Designing a minibinder for the PIDD1 ZU5 domain

The target is the ZU5 domain of human p53-induced death domain-containing protein 1 (PIDD1): VSNACLVPPEGTLLCSSGHPGVKVIFPPGATEEPRRVSMQVVRMAGRELQALLGEPEAAVSPLLCLSQSGPPSFLQPVTVQLPLPSGITGLSLDRSRLHLLYWAPPAATWDDITAQVVLELTHLYARFQVTHFSWYWLWYTT

The starting binder has 69 residues: QIEITARIPVIQFGLQRRASRSRKRQAFVNFIAYAKENGFGLDVLRTYMSPELLEIFDEALEQYDRENN

Predicted structure:
Amino acid sequence: VSNACLVPPEGTLLCSSGHPGVKVIFPPGATEEPRRVSMQVVRMAGRELQALLGEPEAAVSPLLCLSQSGPPSFLQPVTVQLPLPSGITGLSLDRSRLHLLYWAPPAATWDDITAQVVLELTHLYARFQVTHFSWYWLWYTT
Amino acid sequence: QIEITARIPVIQFGLQRRASRSRKRQAFVNFIAYAKENGFGLDVLRTYMSPELLEIFDEALEQYDRENN
Repeated sequence: VSNACLVPPEGTLLCSSGHPGVKVIFPPGATEEPRRVSMQVVRMAGRELQALLGEPEAAVSPLLCLSQSGPPSFLQPVTVQLPLPSGITGLSLDRSRLHLLYWAPPAATWDDITAQVVLELTHLYARFQVTHFSWYWLWYTT
Repeated sequence: QIEITARIPVIQFGLQRRASRSRKRQAFVNFIAYAKENGFGLDVLRTYMSPELLEIFDEALEQYDRENN
């Protein structure tokens, strides 16, 4: 399921009631000209995860794809919020087990970029800042 | 059909986690079974695969056909 908006130079918020906890916050100056952006959120049931990944020793967040018209990056950092992986809270998690995964086609592989961002955690959510849009996924090794 | 393309990033991650060619082939066999059970088309997956993965995928299709005929 997708959601889209036009991002003006003064900034905006992209979210959808269909995807609670997923937010993208564009600050003033993130773009010089209005730009279209979209998000696609993929949620998978455990049966589907098992079929695609085997029996993973992990809990996962929704998978988030962000895309945009125009240049590949934004002029200011954009804040992304994702719900924490299923069953995990920011108050009790082991941070060494939490990974932010990033995949930007045409790259060959997903990268663990956890050390490259500042993850702000609340009870239910993680927030981080990016300038390039791509695929994002939180993975908690259990 | 559009749901299967949204799963390609997860398939890519699952294959990345498997170290050996034979484990990758078996993962594809399992995925082919999943796709057939749910009525997903498989041809679109080819457009997202490297030449190395395409070889493994084709082997998995042949293996699946042998095991189910």

The site is largely hydrophobic. The target's strands supply V42, L63, W103, W135, W137 and W139, a loop adds W110, and a helix presents L52 and L53 beside the acidic E48. The binder lays its first helix across this surface, with support from its second.

Nothing here comes from a binding experiment; every structure and outcome is a prediction. Each variant is compared with its parent, the best design up to that point.

1. What happens with I to D at position 11, F to Y at 13 and R to F at 17? Prediction: harmful. In the parent, F13 sits among the target's L101, W110, W137 and W139, R17 rests on W139, and I11 grazes L52. Polar groups may suit these greasy surroundings poorly, but the variant cannot be placed reliably, and no single substitution can be blamed.

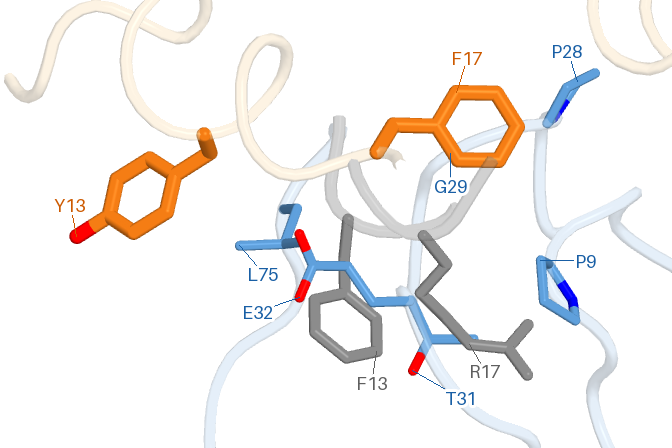
Substitutions at 13 and 17, with the parent overlaid on the new pose, old side chains gray, new ones orange, and target residues including P28, E32 and L75 blue. Dashes in these pictures mark polar contacts in a single prediction; the description keeps to bonds found in a majority of the models.

2. What about A to F at position 6 with N to E at 38? Prediction: this pair is harmful. The small A6 lightly touches the target's Q40, V42, L63 and W135, while N38 has no lasting contact. The new binding arrangement is uncertain, leaving the cause open.

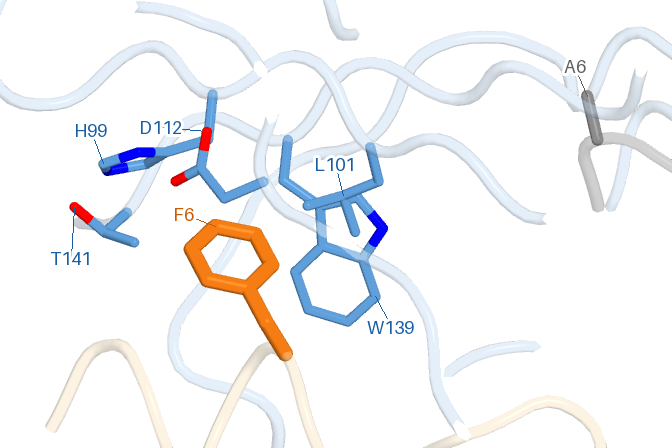
A to F at position 6 near target H99, L101 and W139, with the parent overlaid on the new pose.

3. How do Q to I at position 16 and E to D at 37 fare? Prediction: harmless, and the parent stays. Q16 lies against target T109 and W110 and hydrogen-bonds to the W110 backbone; E37 has no steady partner. An isoleucine side chain cannot make that bond, and with no dependable model, the tolerance goes unexplained.

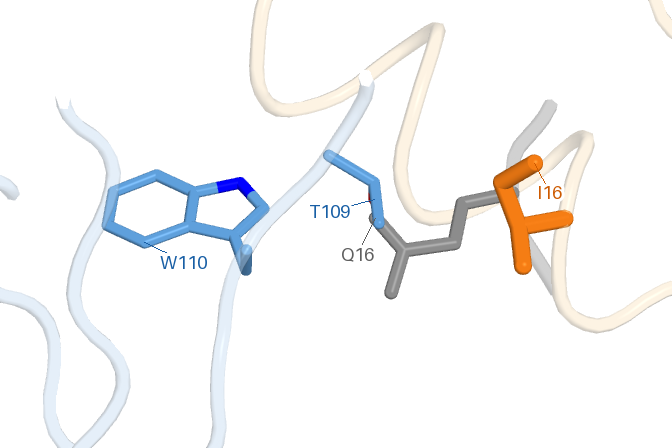
Q to I at position 16 beside target T109 and W110.

4. What follows from A to W at position 6, V to L at 10 and N to Q at 38? Prediction: harmless, without being adopted. V10 nestles among target M44, L52, L53 and W137, and leucine preserves its hydrophobic character. The variant's placement is doubtful, but its tryptophan cautions against assuming that bulk at position 6 always hurts.

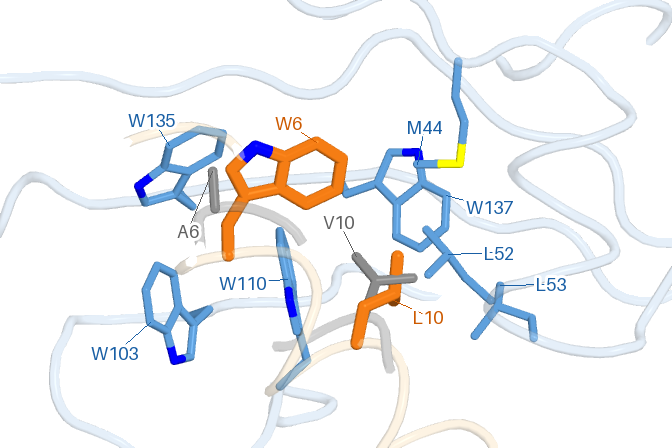
Substitutions at 6 and 10 near target M44, L52 and W135, with the parent overlaid on the new pose.

5. What do P to I at position 9, Q to I at 12 and F to M at 31 do? Prediction: they are harmless, so the parent remains. The binder shifts. Position 9 trades target L63, W135 and a backbone bond to W110 for W137, keeping W103. Position 12 moves from W103 and A108 to W110, and M31 only brushes L52. Binder I2 gains target Q40, V42 and C65 as V10 loses L52, L53 and W137, so gains and losses may cancel.

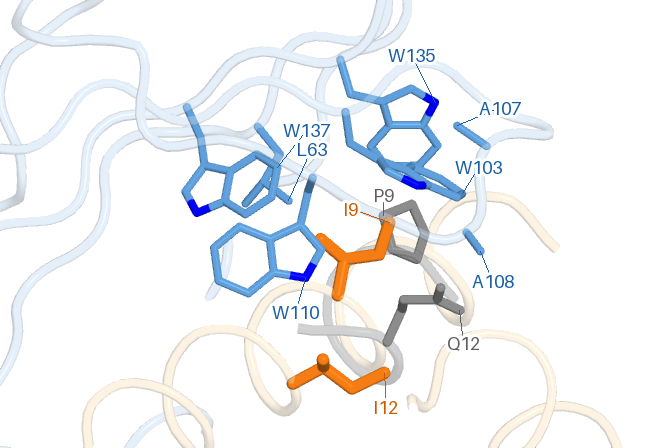
Isoleucine substitutions at 9 and 12 among target W103, W110 and W137.

6. Does T to I at position 5 matter alone? Prediction: harmless, and it is not kept here. T5 has no consistent contact with the target, and the model is too uncertain to show whether the more hydrophobic isoleucine finds one.

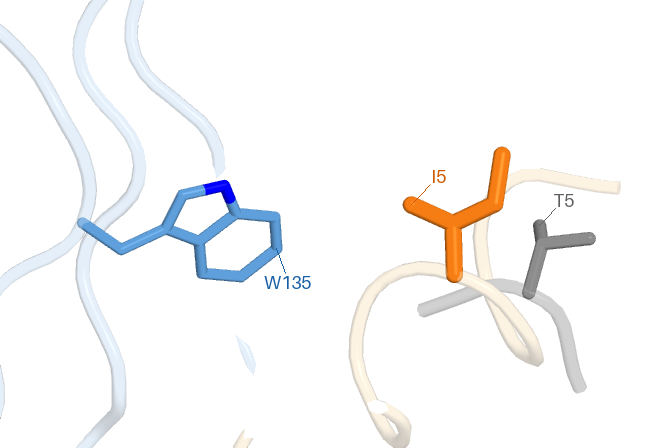
T to I at position 5 near target W135.

7. How about Q to D at position 16 with R to F at 18? Prediction: harmless, leaving the parent in place. Both original residues hydrogen-bond to the target backbone, Q16 at W110 and the loop residue R18 at L53. Those bonds may be dispensable, although the new contacts cannot be established.

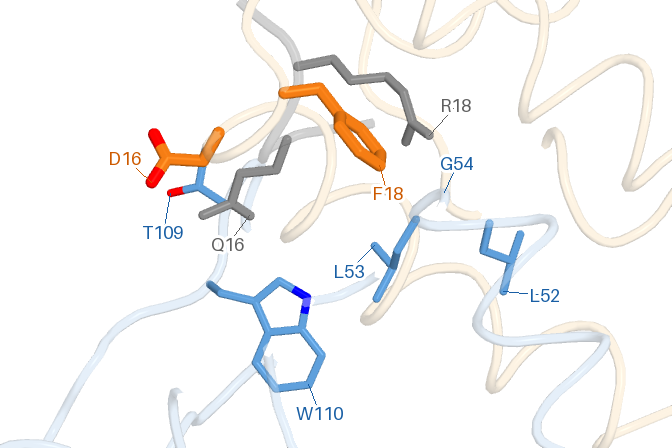
Substitutions at 16 and 18 beside target L53, T109 and W110.

8. What comes of G to M at position 14, R to L at 18 and E to T at 37? Prediction: the combination is harmful. G14 just reaches target L53, the residue whose backbone R18 bonds to. Methionine might crowd a spot where glycine needs no room, but no trustworthy pose confirms this.

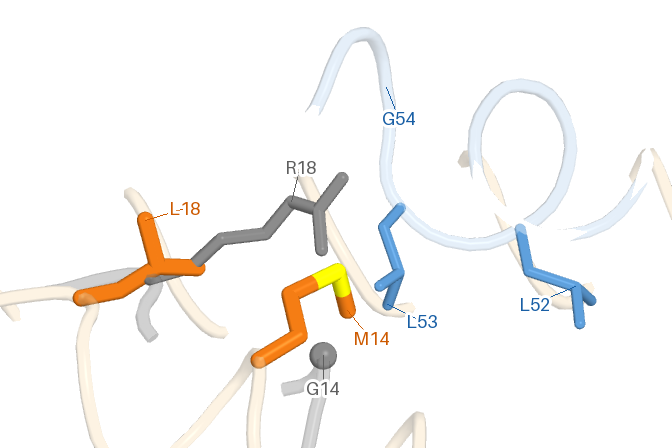
Substitutions at 14 and 18 beside target L52, L53 and G54.

9. What of A to Y at position 6 and E to Y at 37? Prediction: harmful. Aromatic rings replace a lightly touching alanine and a glutamate with no steady contact, and their placement is unresolved. Size alone is an inadequate explanation, since variant 4 tolerates tryptophan at 6 in different company.

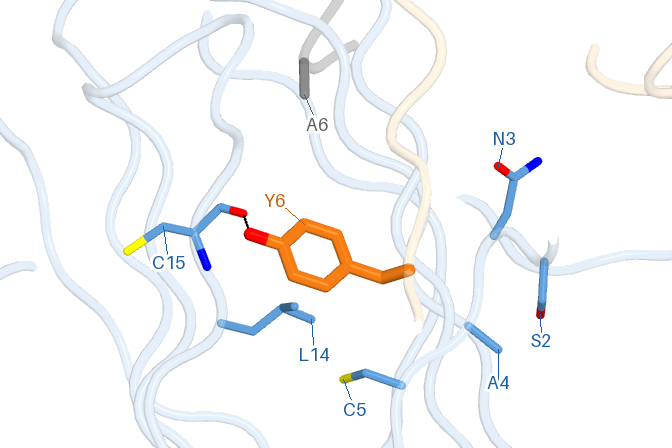
A to Y at position 6 near target N3, C5 and L14, with the parent overlaid on the new pose.

10. What if T to I at position 5 joins R to L at 18 and L to V at 45? Prediction: slightly helpful, and this becomes the parent. None of the new side chains holds a steady target contact. The bonds from binder R18 and Q16 disappear, as does Y34's contact with target A51, while A6 settles against target V42 and W135. A subtle reseating may explain the gain, which cannot be assigned to one substitution.

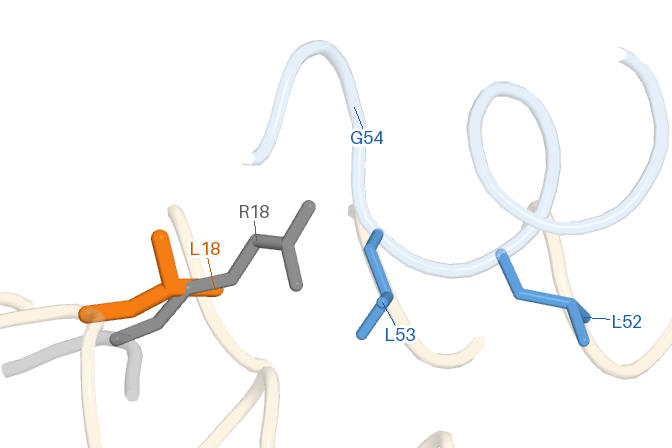
R to L at position 18 near target L52, L53 and G54.

11. What does P to A at position 9 do alone? Prediction: it is very helpful and is carried forward. Alanine keeps the contacts with target W103 and W110 and restores a backbone hydrogen bond to W110, present at the start but missing in the parent. Binder Q16 regains its bond too, and I2 meets target V42 and C65. Proline lacks an amide hydrogen and tends to distort helices, so alanine plausibly lets this helix sit better. Small size may also count, since isoleucine here, alongside other substitutions, brings no gain.

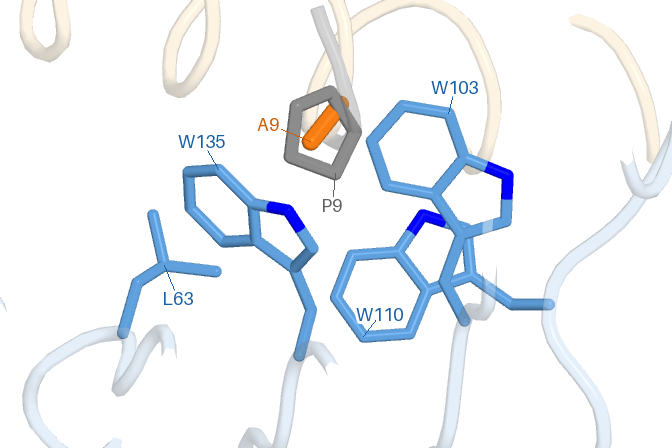
P to A at position 9 among target L63, W103, W110 and W135.

12. How does A to P at position 9 fare with F to L at 31? Prediction: strongly harmful. The parent's A9 bonds to target W110 and its F31 leans on L52; the variant has no well-defined placement. Given variant 11, proline is the likely cause, though leucine may contribute.

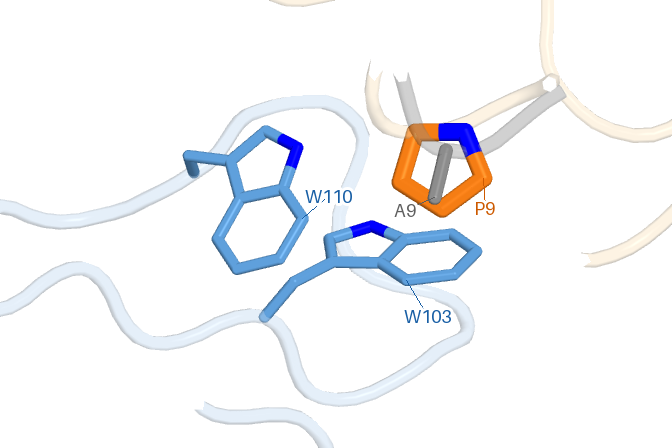
A to P at position 9 beside target W103 and W110.

13. And I to F at position 5? Prediction: this substitution is very harmful. In the current parent I5 touches target W135, as does its replacement. Despite some added packing along the first helix, binder V10 loses target W137, F31 loses L52, and Y34 loses its hydrogen bond to E48. The larger ring may tilt the binder, lifting its second helix away.

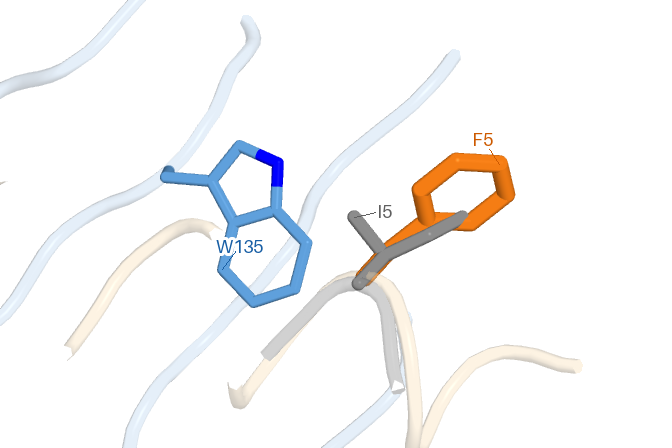
I to F at position 5 beside target W135.

14. What is the effect of R to L at position 17? Prediction: harmless, and arginine stays. Both side chains lie against target W139, suggesting that this contact needs a hydrocarbon surface more than a positive charge.

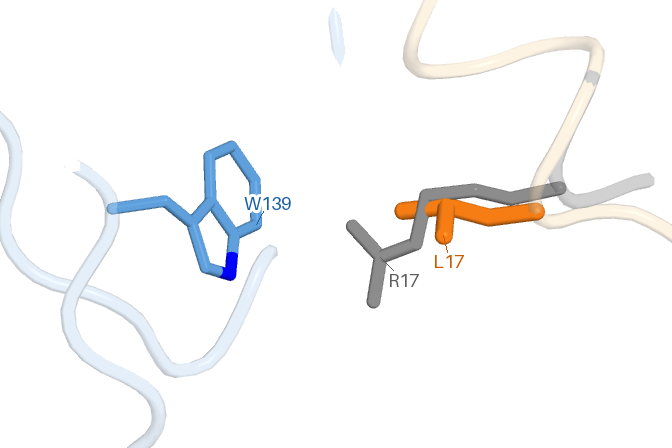
R to L at position 17 beside target W139.

15. Where do Q to L at position 12 and S to E at 22 lead? Prediction: the pair is helpful, and both are kept. L12 stays on target W103 but gives up glutamine's bond to the A108 backbone. Binder I5 now also reaches W103, and V10 reaches target L63. Position 22 has no stable contact before or after, so hydrophobic packing around leucine is the likelier explanation, although no variant isolates it.

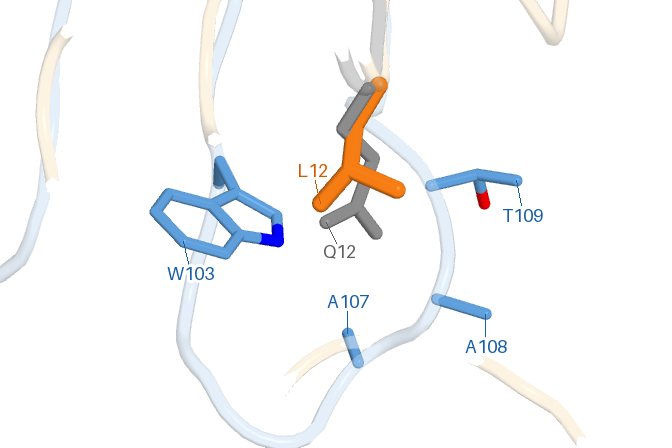
Q to L at position 12 beside target W103, A108 and T109.

16. What happens with I to V at position 2, V to I at 10 and F to K at 13? Prediction: harmful, so the parent stands. The shorter V2 loses target C65, while I10 adds L49 and K13 adds L53. Binder Q16 stops packing against W110, and R17 leaves W139 for backbone bonds to target L53 and E55. New contacts need not mean improvement: putting a charged lysine among tryptophans and leucines may cost more than they return, though the three effects cannot be separated.

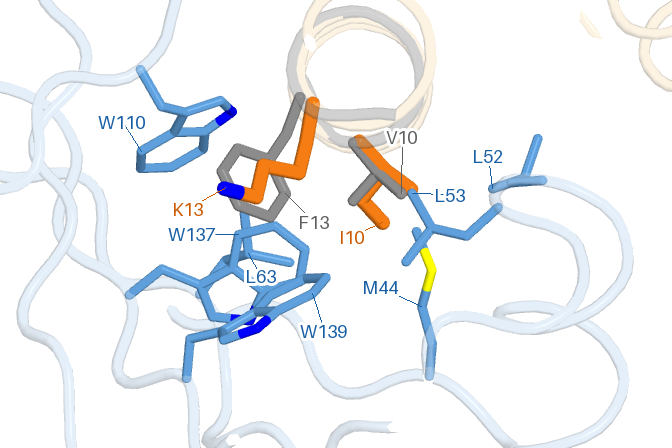
Substitutions at 10 and 13 among target L53, W110, W137 and W139.

The best design is variant 15, predicted to be far better than the start. It carries I5, A9, L12, L18, E22 and V45: QIEIIARIAVILFGLQRLASRERKRQAFVNFIAYAKENGFGLDVVRTYMSPELLEIFDEALEQYDRENN

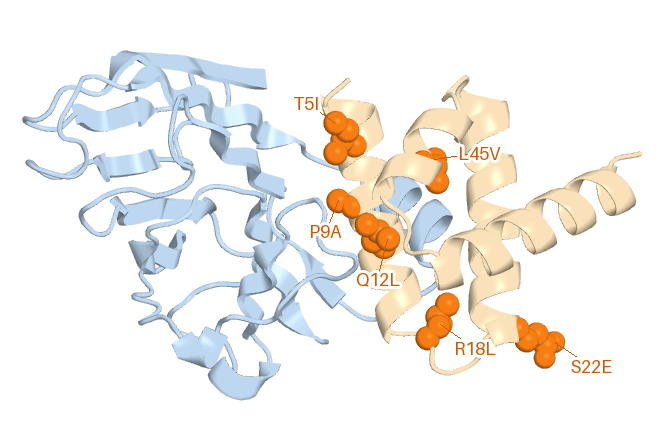
The final complex, with the target pale blue, the binder pale orange and side chains that differ from the start as orange spheres.

What, then, does this target want? The predictions favor a helix with a closely fitted hydrophobic face. Aliphatic I2, I5 and L12 cover target V42, W135 and W103, V10 fits among M44, L52, L53, L63 and W137, and aromatic F13 meets L101, W110, W137 and W139. Alanine suits position 6 and, on the clearest evidence, position 9, where the backbone bonds to target W110. Position 17 accepts arginine or leucine.

Around this core, binder R7 forms a salt bridge and Y34 a hydrogen bond with target E48, and Q16 adds an apparently replaceable bond to W110. Binder F31 covers target L52, while Y48 rests on W103 and P105. The predictions argue most strongly against proline at 9 and phenylalanine at 5. More tentatively, because these substitutions come in combinations, they disfavor tyrosine or lysine at 13, phenylalanine or tyrosine at 6, and methionine at 14.